The target was the EcoRII C-terminal domain-containing protein from Campylobacter, a type II restriction endonuclease.

Target sequence: MGLGKIVDSILPSADAFSEFRNQCIIGSMKTTLRERWQEVVEEINRSNLPNIYLLTTDNNISENQIKQMREHNIILVVNKEVKDTFLNYRNVISFETYLTTNIPQVLKYWEDQNEH

Starting antibody Fv, numbered sequentially along each chain: VH: EVQLVESGPALVKPTQTLTLTCSFSGFSLSTSDFVASWIRQPPGKALEWLALIMDMMGYRYITYSSSLKTRLTISKDTSKSQVVLTMTNMDPVDTATYYCARLPMELFFAEFTIDLWGRGTLVTVSS VL: QPVLTQPPSASGTPGQRVTISCSGSSSIMRFYSISWYQQVPGTAPKLLIYGNSNRPSGVPDRFSGSKSATSASLAISGLQSEDEADYYCAAGHIGLKNAVVFGGGTKLTVL

The predicted pose of the binder on its target:
Amino acid sequence: MGLGKIVDSILPSADAFSEFRNQCIIGSMKTTLRERWQEVVEEINRSNLPNIYLLTTDNNISENQIKQMREHNIILVVNKEVKDTFLNYRNVISFETYLTTNIPQVLKYWEDQNEH
Amino acid sequence: EVQLVESGPALVKPTQTLTLTCSFSGFSLSTSDFVASWIRQPPGKALEWLALIMDMMGYRYITYSSSLKTRLTISKDTSKSQVVLTMTNMDPVDTATYYCARLPMELFFAEFTIDLWGRGTLVTVSS
Amino acid sequence: QPVLTQPPSASGTPGQRVTISCSGSSSIMRFYSISWYQQVPGTAPKLLIYGNSNRPSGVPDRFSGSKSATSASLAISGLQSEDEADYYCAAGHIGLKNAVVFGGGTKLTVL
């Protein structure tokens, strides 16, 4: 697969990633965030990824962490309560948006490529 | 150890509503993200997926078999550590063993692999 | 029509190698992982292979899985009498119309 252990999901699949990595969603999950987003930055740089989606249940996320993650191409996926605190940050999305917008957009690309 | 136990009626009359409950032990539904599913198997026939419920980060994702979705409702009762399936308008062709199942969250939100099956409960639909 | 197709039966003698195939549409086989479940008669299924080729803890290494762009295979080497069971391939993914799709099952007989 070529991705480090911090990657927890590849959408639509690892086979799709092998075919065209730039049309995949690469996800990492951290229950408690703190400084662990830095592991994600290392993976983005090592694997030359356009971004990584970082999913967290942590309710204690600072504006400064969000700005730092934005600068490093991390898209933070959080619960609605946290999202509502950070509405002006384009790199912060809710889990609902992740499931109902981001995932369907990627899957539609692959469906459109699969003629048969 | 985590265990799944299905419960519900063994016999249902045609047109009635079936309600099945899956009880989880050794696992807290109120504090854990999880994916649960219901599958059925008519006697001597193949497995058929029915429904899936995923709670993740305060968002509940639910999906149903496309052919049965108007008849199915899946829900979770966290206070009782239970997942409930309701299937309306039962017919003799719905006679099957019904299984509840757990899918591990760590295997990815996108891939649905069943790592634990309940023992199943036979539901017979006849007059 | 079925999305994942398996032969309805297979057989082998003890010690032999048996393969069970699973074919599906190119969209499923190219992009989605295949899992395999074993169901001993009268019991619930159990997970045998996930992610095309991974064995969960407790599954003997004589069970192996593989996948190509058009099909998946379960191979059982060193066939034993207790391997007599039904075997189901499946694809489970949020991108599928039905989140989990099972094959029709293969009844394996050990002669």
């Amino acid at each position: 697969m070529g991705l480090g252990k911090i990657v927890d999901s590849i959408l639509p699949s690892a086979d799709a990633f092998s075919e065209f990595r730039n049309q995949c969603i690469i996800g990492s999950m951290k229950t408690t965030l703190r400084e662990r987003w830095q592991e994600v930055v290392e993976e983005i740089n090592r694997s030359n990824l356009p971004n990584i989606y970082l999913l967290t249940t942590d309710n204690n996320i600072s504006e400064n962490q969000i700005k730092q993650m934005r600068e490093h191409n991390i898209i933070l996926v959080v619960n609605k309560e946290v999202k509502d605190t950070f509405l002006n940050y384009r790199n912060v999305i809710s889990f609902e948006t992740y499931l109902t917008t981001n995932i369907p957009q990627v899957l539609k690309y692959w469906e459109d490529q699969n003629e048969h | 150890e985590v265990q799944l136990v299905e419960s519900g009626p063994a016999l249902v009359k045609p047109t009635q509503t079936l309600t099945l409950t899956c009880s989880f032990s050794g696992f807290s539904l109120s504090t854990s993200d999880f994916v649960a599913s219901w599958i059925r198997q008519p006697p001597g026939k193949a497995l058929e997926w029915l429904a899936l419920i995923m709670d993740m980060m305060g968002y509940r994702y639910i999906t149903y078999s496309s052919s049965l979705k108007t008849r199915l409702t899946i829900s979770k009762d966290t206070s009782k550590s239970q997942v409930v399936l309701t299937m309306t308008n039962m017919d003799p062709v719905d006679t099957a063993t019904y299984y509840c199942a757990r899918l591990p969250m760590e295997l990815f939100f996108a891939e649905f692999t069943i790592d634990l099956w309940g023992r199943g409960t036979l539901v017979t639909v006849s007059s | 029509q079925p999305v994942l197709t398996q032969p309805p039966s297979a057989s082998g003698t003890p010690g032999q190698r048996v393969t069970i195939s699973c074919s599906g549409s190119s969209s499923i086989m190219r992009f989605y992982s295949i899992s395999w479940y074993q169901q001993v008669p009268g019991t619930a299924p159990k997970l045998l292979i996930y992610g095309n080729s991974n064995r969960p803890s407790g599954v003997p290494d004589r069970f192996s899985g593989s996948k190509s762009a058009t099909s998946a295979s379960l191979a059982i080497s060193g066939l034993q009498s207790e391997d007599e069971a039904d075997y189901y391939c499946a694809a489970g993914h949020i991108g599928l119309k039905n989140a989990v799709v099972f094959g029709g099952g293969t009844k394996l007989t050990v002669l």

All structures and binding outcomes here came from computational prediction, and none was measured.

The first mutant, light F31->L, was predicted to bind better and became the incumbent. In CDR-L1, the phenylalanine had rested against target A16, W110 and N114. Leucine kept the W110 contact and added a backbone hydrogen bond to target S13. The smaller side chain may have let the loop settle more comfortably beside the tryptophan.

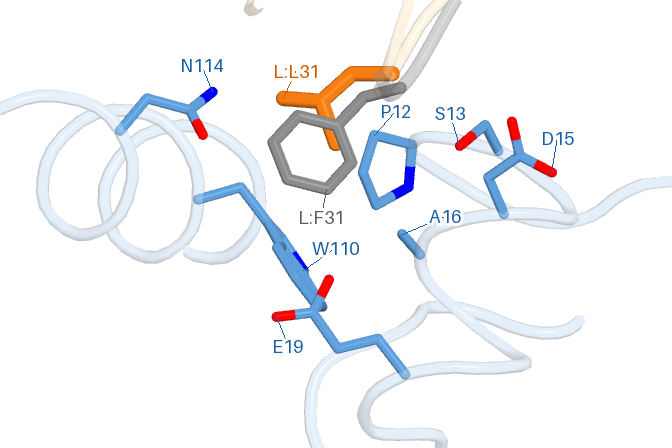
Light F31->L near target S13, A16, W110 and N114, with the old side chain in gray, the new one in orange and target residues in blue. The close-ups each come from a single predicted structure, whose polar contacts are dashed; some don't hold up in repeat predictions, and the text doesn't count them.

Heavy L107->P left predicted binding about the same. This CDR-H3 leucine had no consistent partner on the target, and proline only grazed target D8. With little lost or gained, the incumbent stayed.

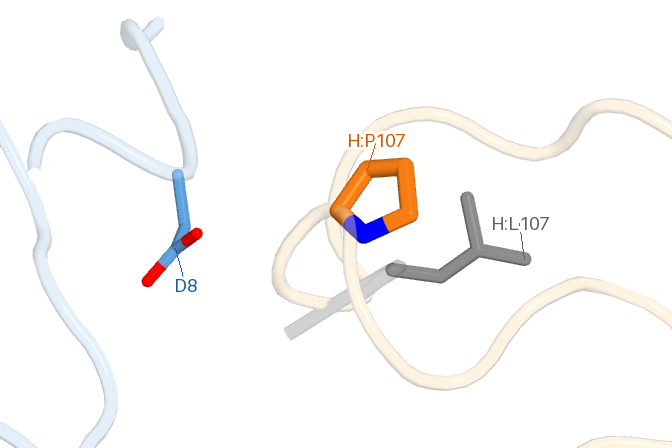
Heavy L107->P near target D8, with the old binder overlaid on the new pose.

Heavy M105->F, in the same loop, was disfavored by the calculation. The methionine had made no regular contact, whereas the ring reached target M29, so the contacts alone did not explain the loss. A rigid aromatic may have been harder to accommodate within the loop than a flexible methionine.

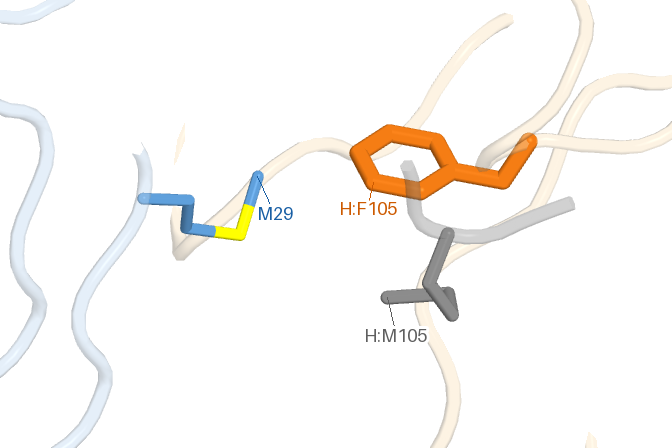
Heavy M105->F beside target M29.

The double mutant heavy L107->P/F109->L made no appreciable difference to predicted affinity and was not kept. Proline found no lasting partner, while position 109 traded a glancing contact with target M29 for packing against target S9. Since the proline alone had also been neutral, the ring at 109 appeared dispensable.

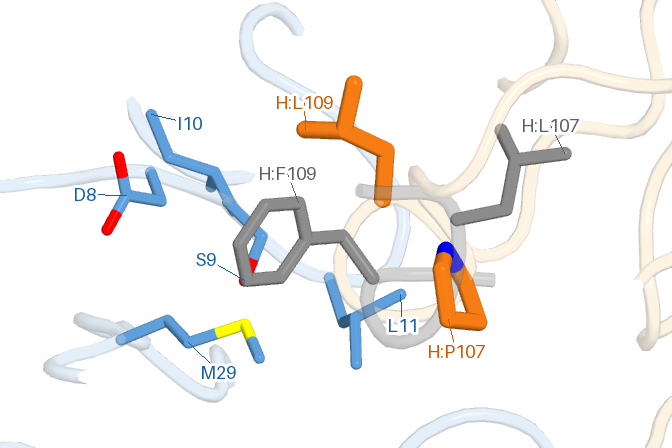
Heavy L107->P/F109->L with target D8, S9, L11 and M29.

Heavy F109->Y was predicted to weaken binding. Where phenylalanine had brushed target M29, tyrosine lay against target L55 and F95. That brought a hydroxyl into nonpolar surroundings with no hydrogen bond to the target, and the cost of shedding its water may have outweighed the added packing.

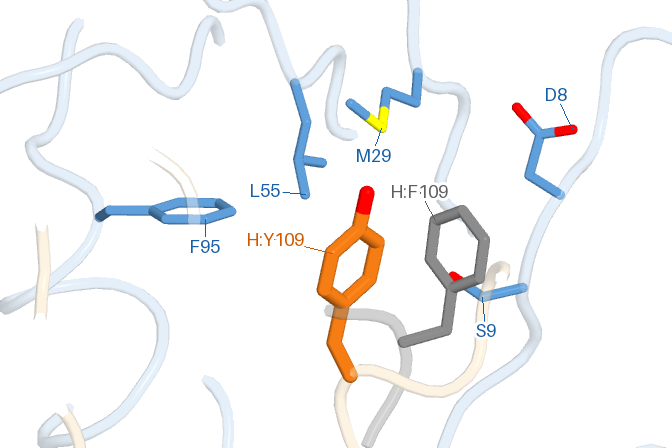
Heavy F109->Y among target M29, L55 and F95.

In CDR-H2, heavy Y59->N was expected to reduce affinity sharply. The tyrosine had covered F95, E96 and L99 on a target helix. Asparagine hydrogen-bonded to E96 and met target K80, but gave up both hydrophobic partners. The antibody also moved, parting heavy M57 from target V78 and heavy A110 from target L11. A small polar group was apparently a poor exchange for a broad aromatic face.

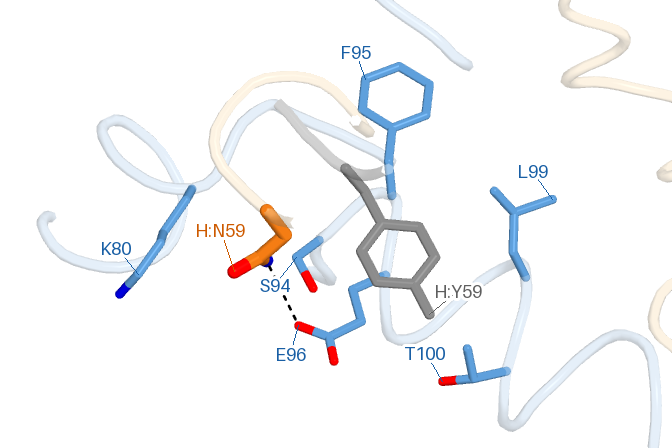
Heavy Y59->N with target K80, F95, E96 and L99.

With light R30->W, the prediction was essentially unchanged. This CDR-L1 arginine had formed a salt bridge with target E19 and a hydrogen bond with target N114. Tryptophan instead spread over target D15, A16, E19, W110 and N114, while neighboring polar links, including the salt bridge from light K67 to target D15, disappeared. Wider packing seemed to balance the lost polar interactions, and the arginine stayed.

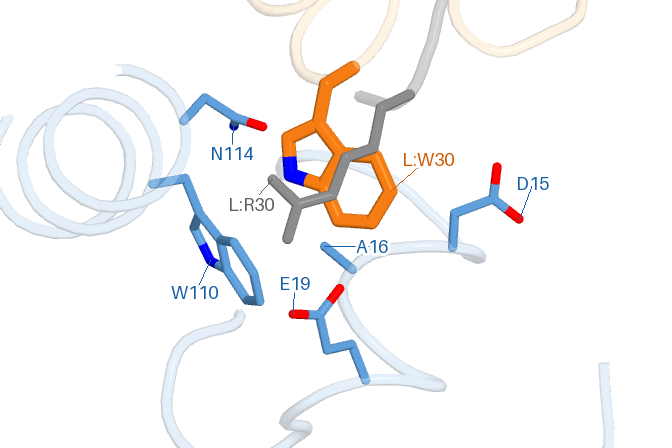
Light R30->W against target D15, A16, E19, W110 and N114.

Light L31->P was predicted to bind worse than the incumbent. Proline retained a backbone hydrogen bond to target S13 and touched target P12, but no longer reached target W110. The hydrogen bond was therefore not enough, and the loss plausibly came from shorter reach or from the constraint proline places on a loop.

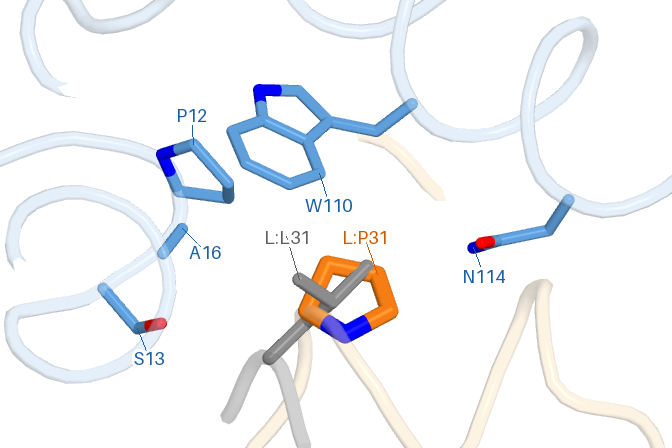
Light L31->P near target P12, S13 and W110.

The calculation was indifferent to heavy D33->Q/M56->F, and neither substitution was carried forward. Position 33, in CDR-H1, only skimmed target T57 as either residue. In CDR-H2, phenylalanine kept the methionine's contact with target F95 and extended to target M29 and T57. The added surface brought no net benefit, although opposing effects of the two changes could not be excluded.

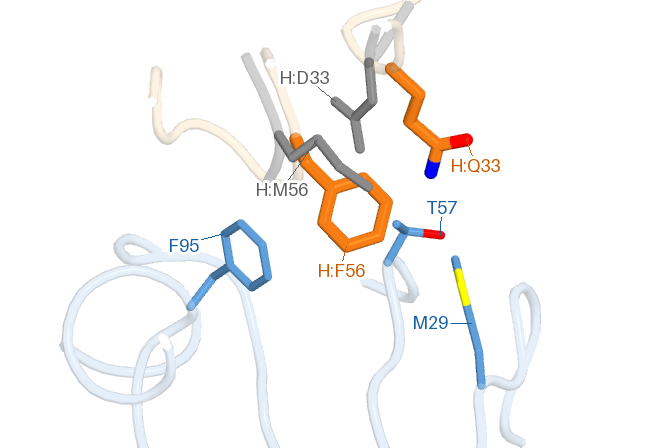
Heavy D33->Q/M56->F with target M29, T57 and F95.

Heavy Y61->I/light L31->V was expected to reduce affinity. Isoleucine in CDR-H2 firmed up the tyrosine's marginal contact with target L99. Valine kept target W110 and added P12, but lacked the leucine's backbone hydrogen bond to S13. Elsewhere, heavy Y59 lost target F95 and heavy M57 lost target V78. Either substitution could have been responsible, as neither was tried alone.

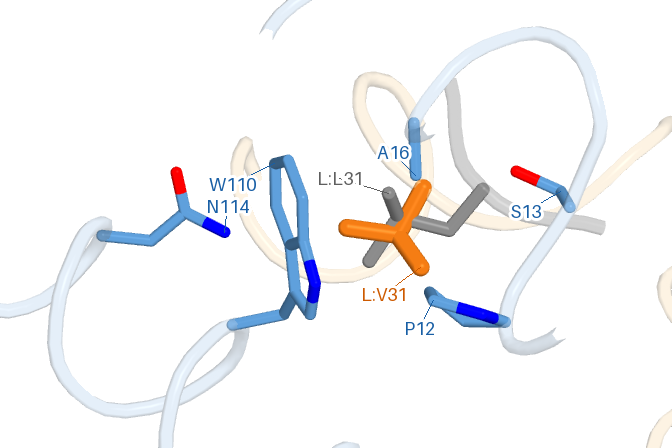
Light L31->V near target P12, S13 and W110.

The calculation disfavored light Y32->Q. This CDR-L1 tyrosine had lightly touched target P12, S13, L107 and E111, whereas glutamine held on to none of them. Those weak contacts may have mattered collectively, or the ring may have helped support the loop.

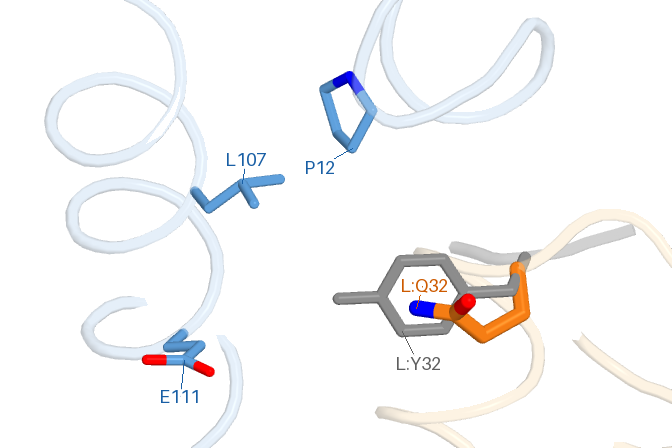
Light Y32->Q with target P12, L107 and E111.

Heavy Y59->D was predicted to bind far worse. Aspartate touched target K80 and F95 and hydrogen-bonded to the backbone of F95 and E96, but it lost the tyrosine's contact with L99 and put a negative charge close to that of E96. The antibody repositioned, pulling heavy M57 off target V78 and F95. Charge repulsion probably contributed, but the neutral asparagine had also fared very poorly, so loss of the ring was the likelier common cause.

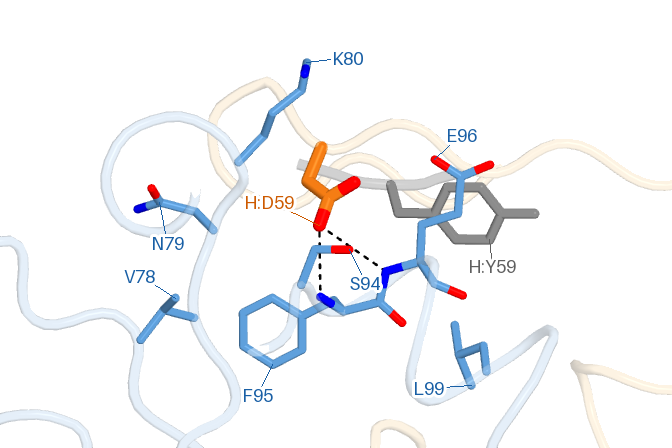
Heavy Y59->D with target K80, F95, E96 and L99.

Light G95->T, in CDR-L3, was predicted to strengthen binding, and this mutant replaced the incumbent. Glycine had been in only faint contact with target L107 and E111. Threonine sat against target P104 and L107, presumably giving this nonpolar stretch of helix a compact side chain to bury. As the antibody resettled, heavy M57 reached target N79 and heavy F109 reached target L11. The light L31 hydrogen bond to target S13 and the light K67 salt bridge to target D15 were both lost, so neither seemed essential.

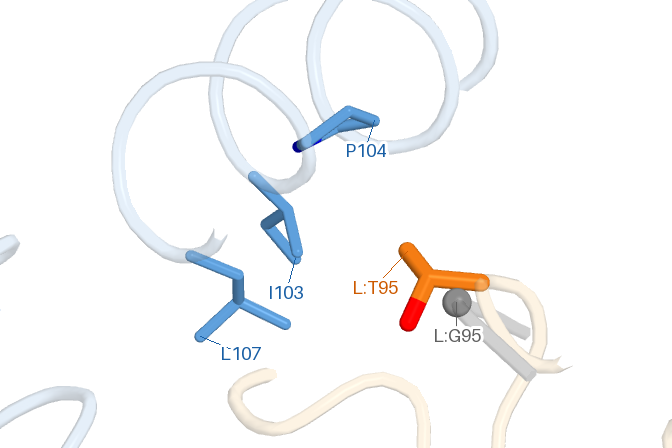
Light G95->T beside target I103, P104 and L107, with the old binder overlaid on the new pose.

Against the new incumbent, heavy F108->T caused a large drop in predicted affinity. This CDR-H3 phenylalanine had lain across S9, G27 and L55 on the target's strands, with a backbone hydrogen bond to target Y98. Threonine retained only S9, and in the altered binding orientation heavy F109 lost target S9 and L11. A short, polar, beta-branched residue was probably unable to fill the site and anchor the loop.

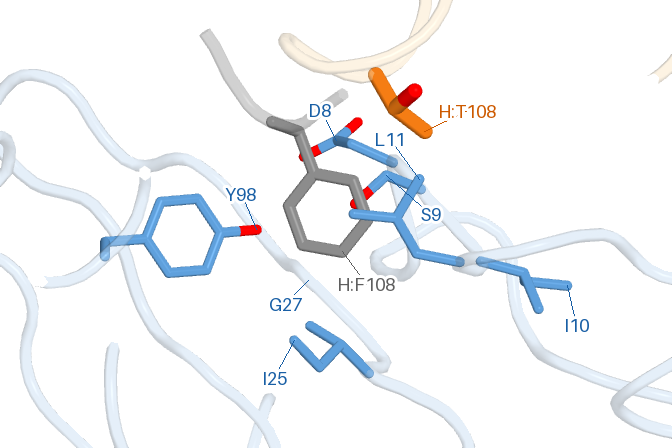
Heavy F108->T with target S9, G27 and Y98.

Heavy F108->L/F109->L was favored by the calculation and was kept. Leucine at 108 preserved the phenylalanine's contacts, including the backbone hydrogen bond to target Y98, and added target S28 and M29. Leucine at 109 stayed on target S9 and L11, while heavy M57 and L107 both gained target L55. The smaller, still hydrophobic side chains may have let CDR-H3 fit more closely against the strands. The new contacts pointed toward position 108, but without single mutants on this background the credit belonged to the pair.

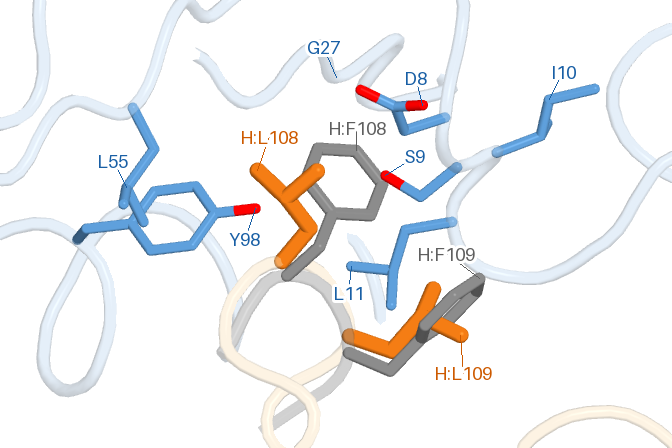
Heavy F108->L/F109->L among target S9, L11, G27, L55 and Y98.

The best design overall thus carried light F31->L/G95->T and heavy F108->L/F109->L. It was predicted to bind far better than the starting antibody, with a confidently modelled interface.

Final sequence: VH: EVQLVESGPALVKPTQTLTLTCSFSGFSLSTSDFVASWIRQPPGKALEWLALIMDMMGYRYITYSSSLKTRLTISKDTSKSQVVLTMTNMDPVDTATYYCARLPMELLLAEFTIDLWGRGTLVTVSS VL: QPVLTQPPSASGTPGQRVTISCSGSSSIMRLYSISWYQQVPGTAPKLLIYGNSNRPSGVPDRFSGSKSATSASLAISGLQSEDEADYYCAAGHITLKNAVVFGGGTKLTVL

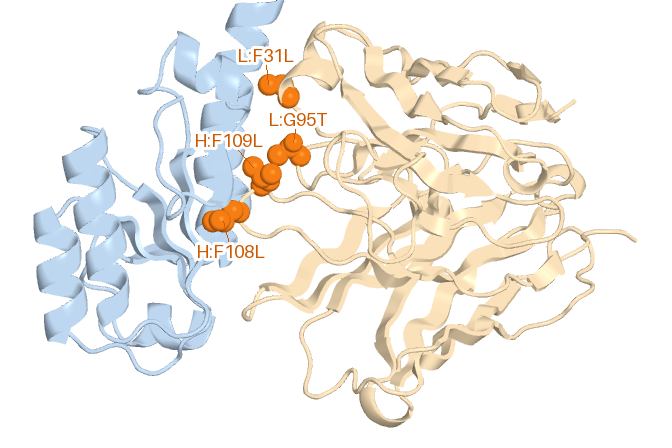
The final complex, with the target in pale blue, the antibody in pale orange and side chains that differ from the start as orange spheres.

Taken together, the predictions favored well-fitted hydrophobic side chains on the heavy chain, where positions 59 and 108 were the most sensitive of those tested. Heavy 59 called for an aromatic ring over target E96 and L99. Heavy 108 needed a sizeable nonpolar residue across target S9, G27 and L55, with its backbone bonded to Y98, and did best as leucine alongside a second leucine at 109 facing S9 and L11. Around them, heavy M56, M57, M105 and L107 enclosed target F95 in the final model, and M57, never varied, also made a backbone hydrogen bond to target K80.

On the light chain, the calculation preferred leucine at 31 near target P12, tyrosine at 32, and threonine over glycine at 95 against target P104 and L107, with light I94 resting on target L99. Light 30 accepted either an arginine paired with target E19 or a broadly packed tryptophan. The changes to avoid, by these predictions, were short polar or acidic residues at heavy 59, threonine at heavy 108, phenylalanine at heavy 105, tyrosine at heavy 109, proline at light 31 and glutamine at light 32. Extra contacts alone were a poor guide, and new hydrogen bonds did not make up for lost hydrophobic cover.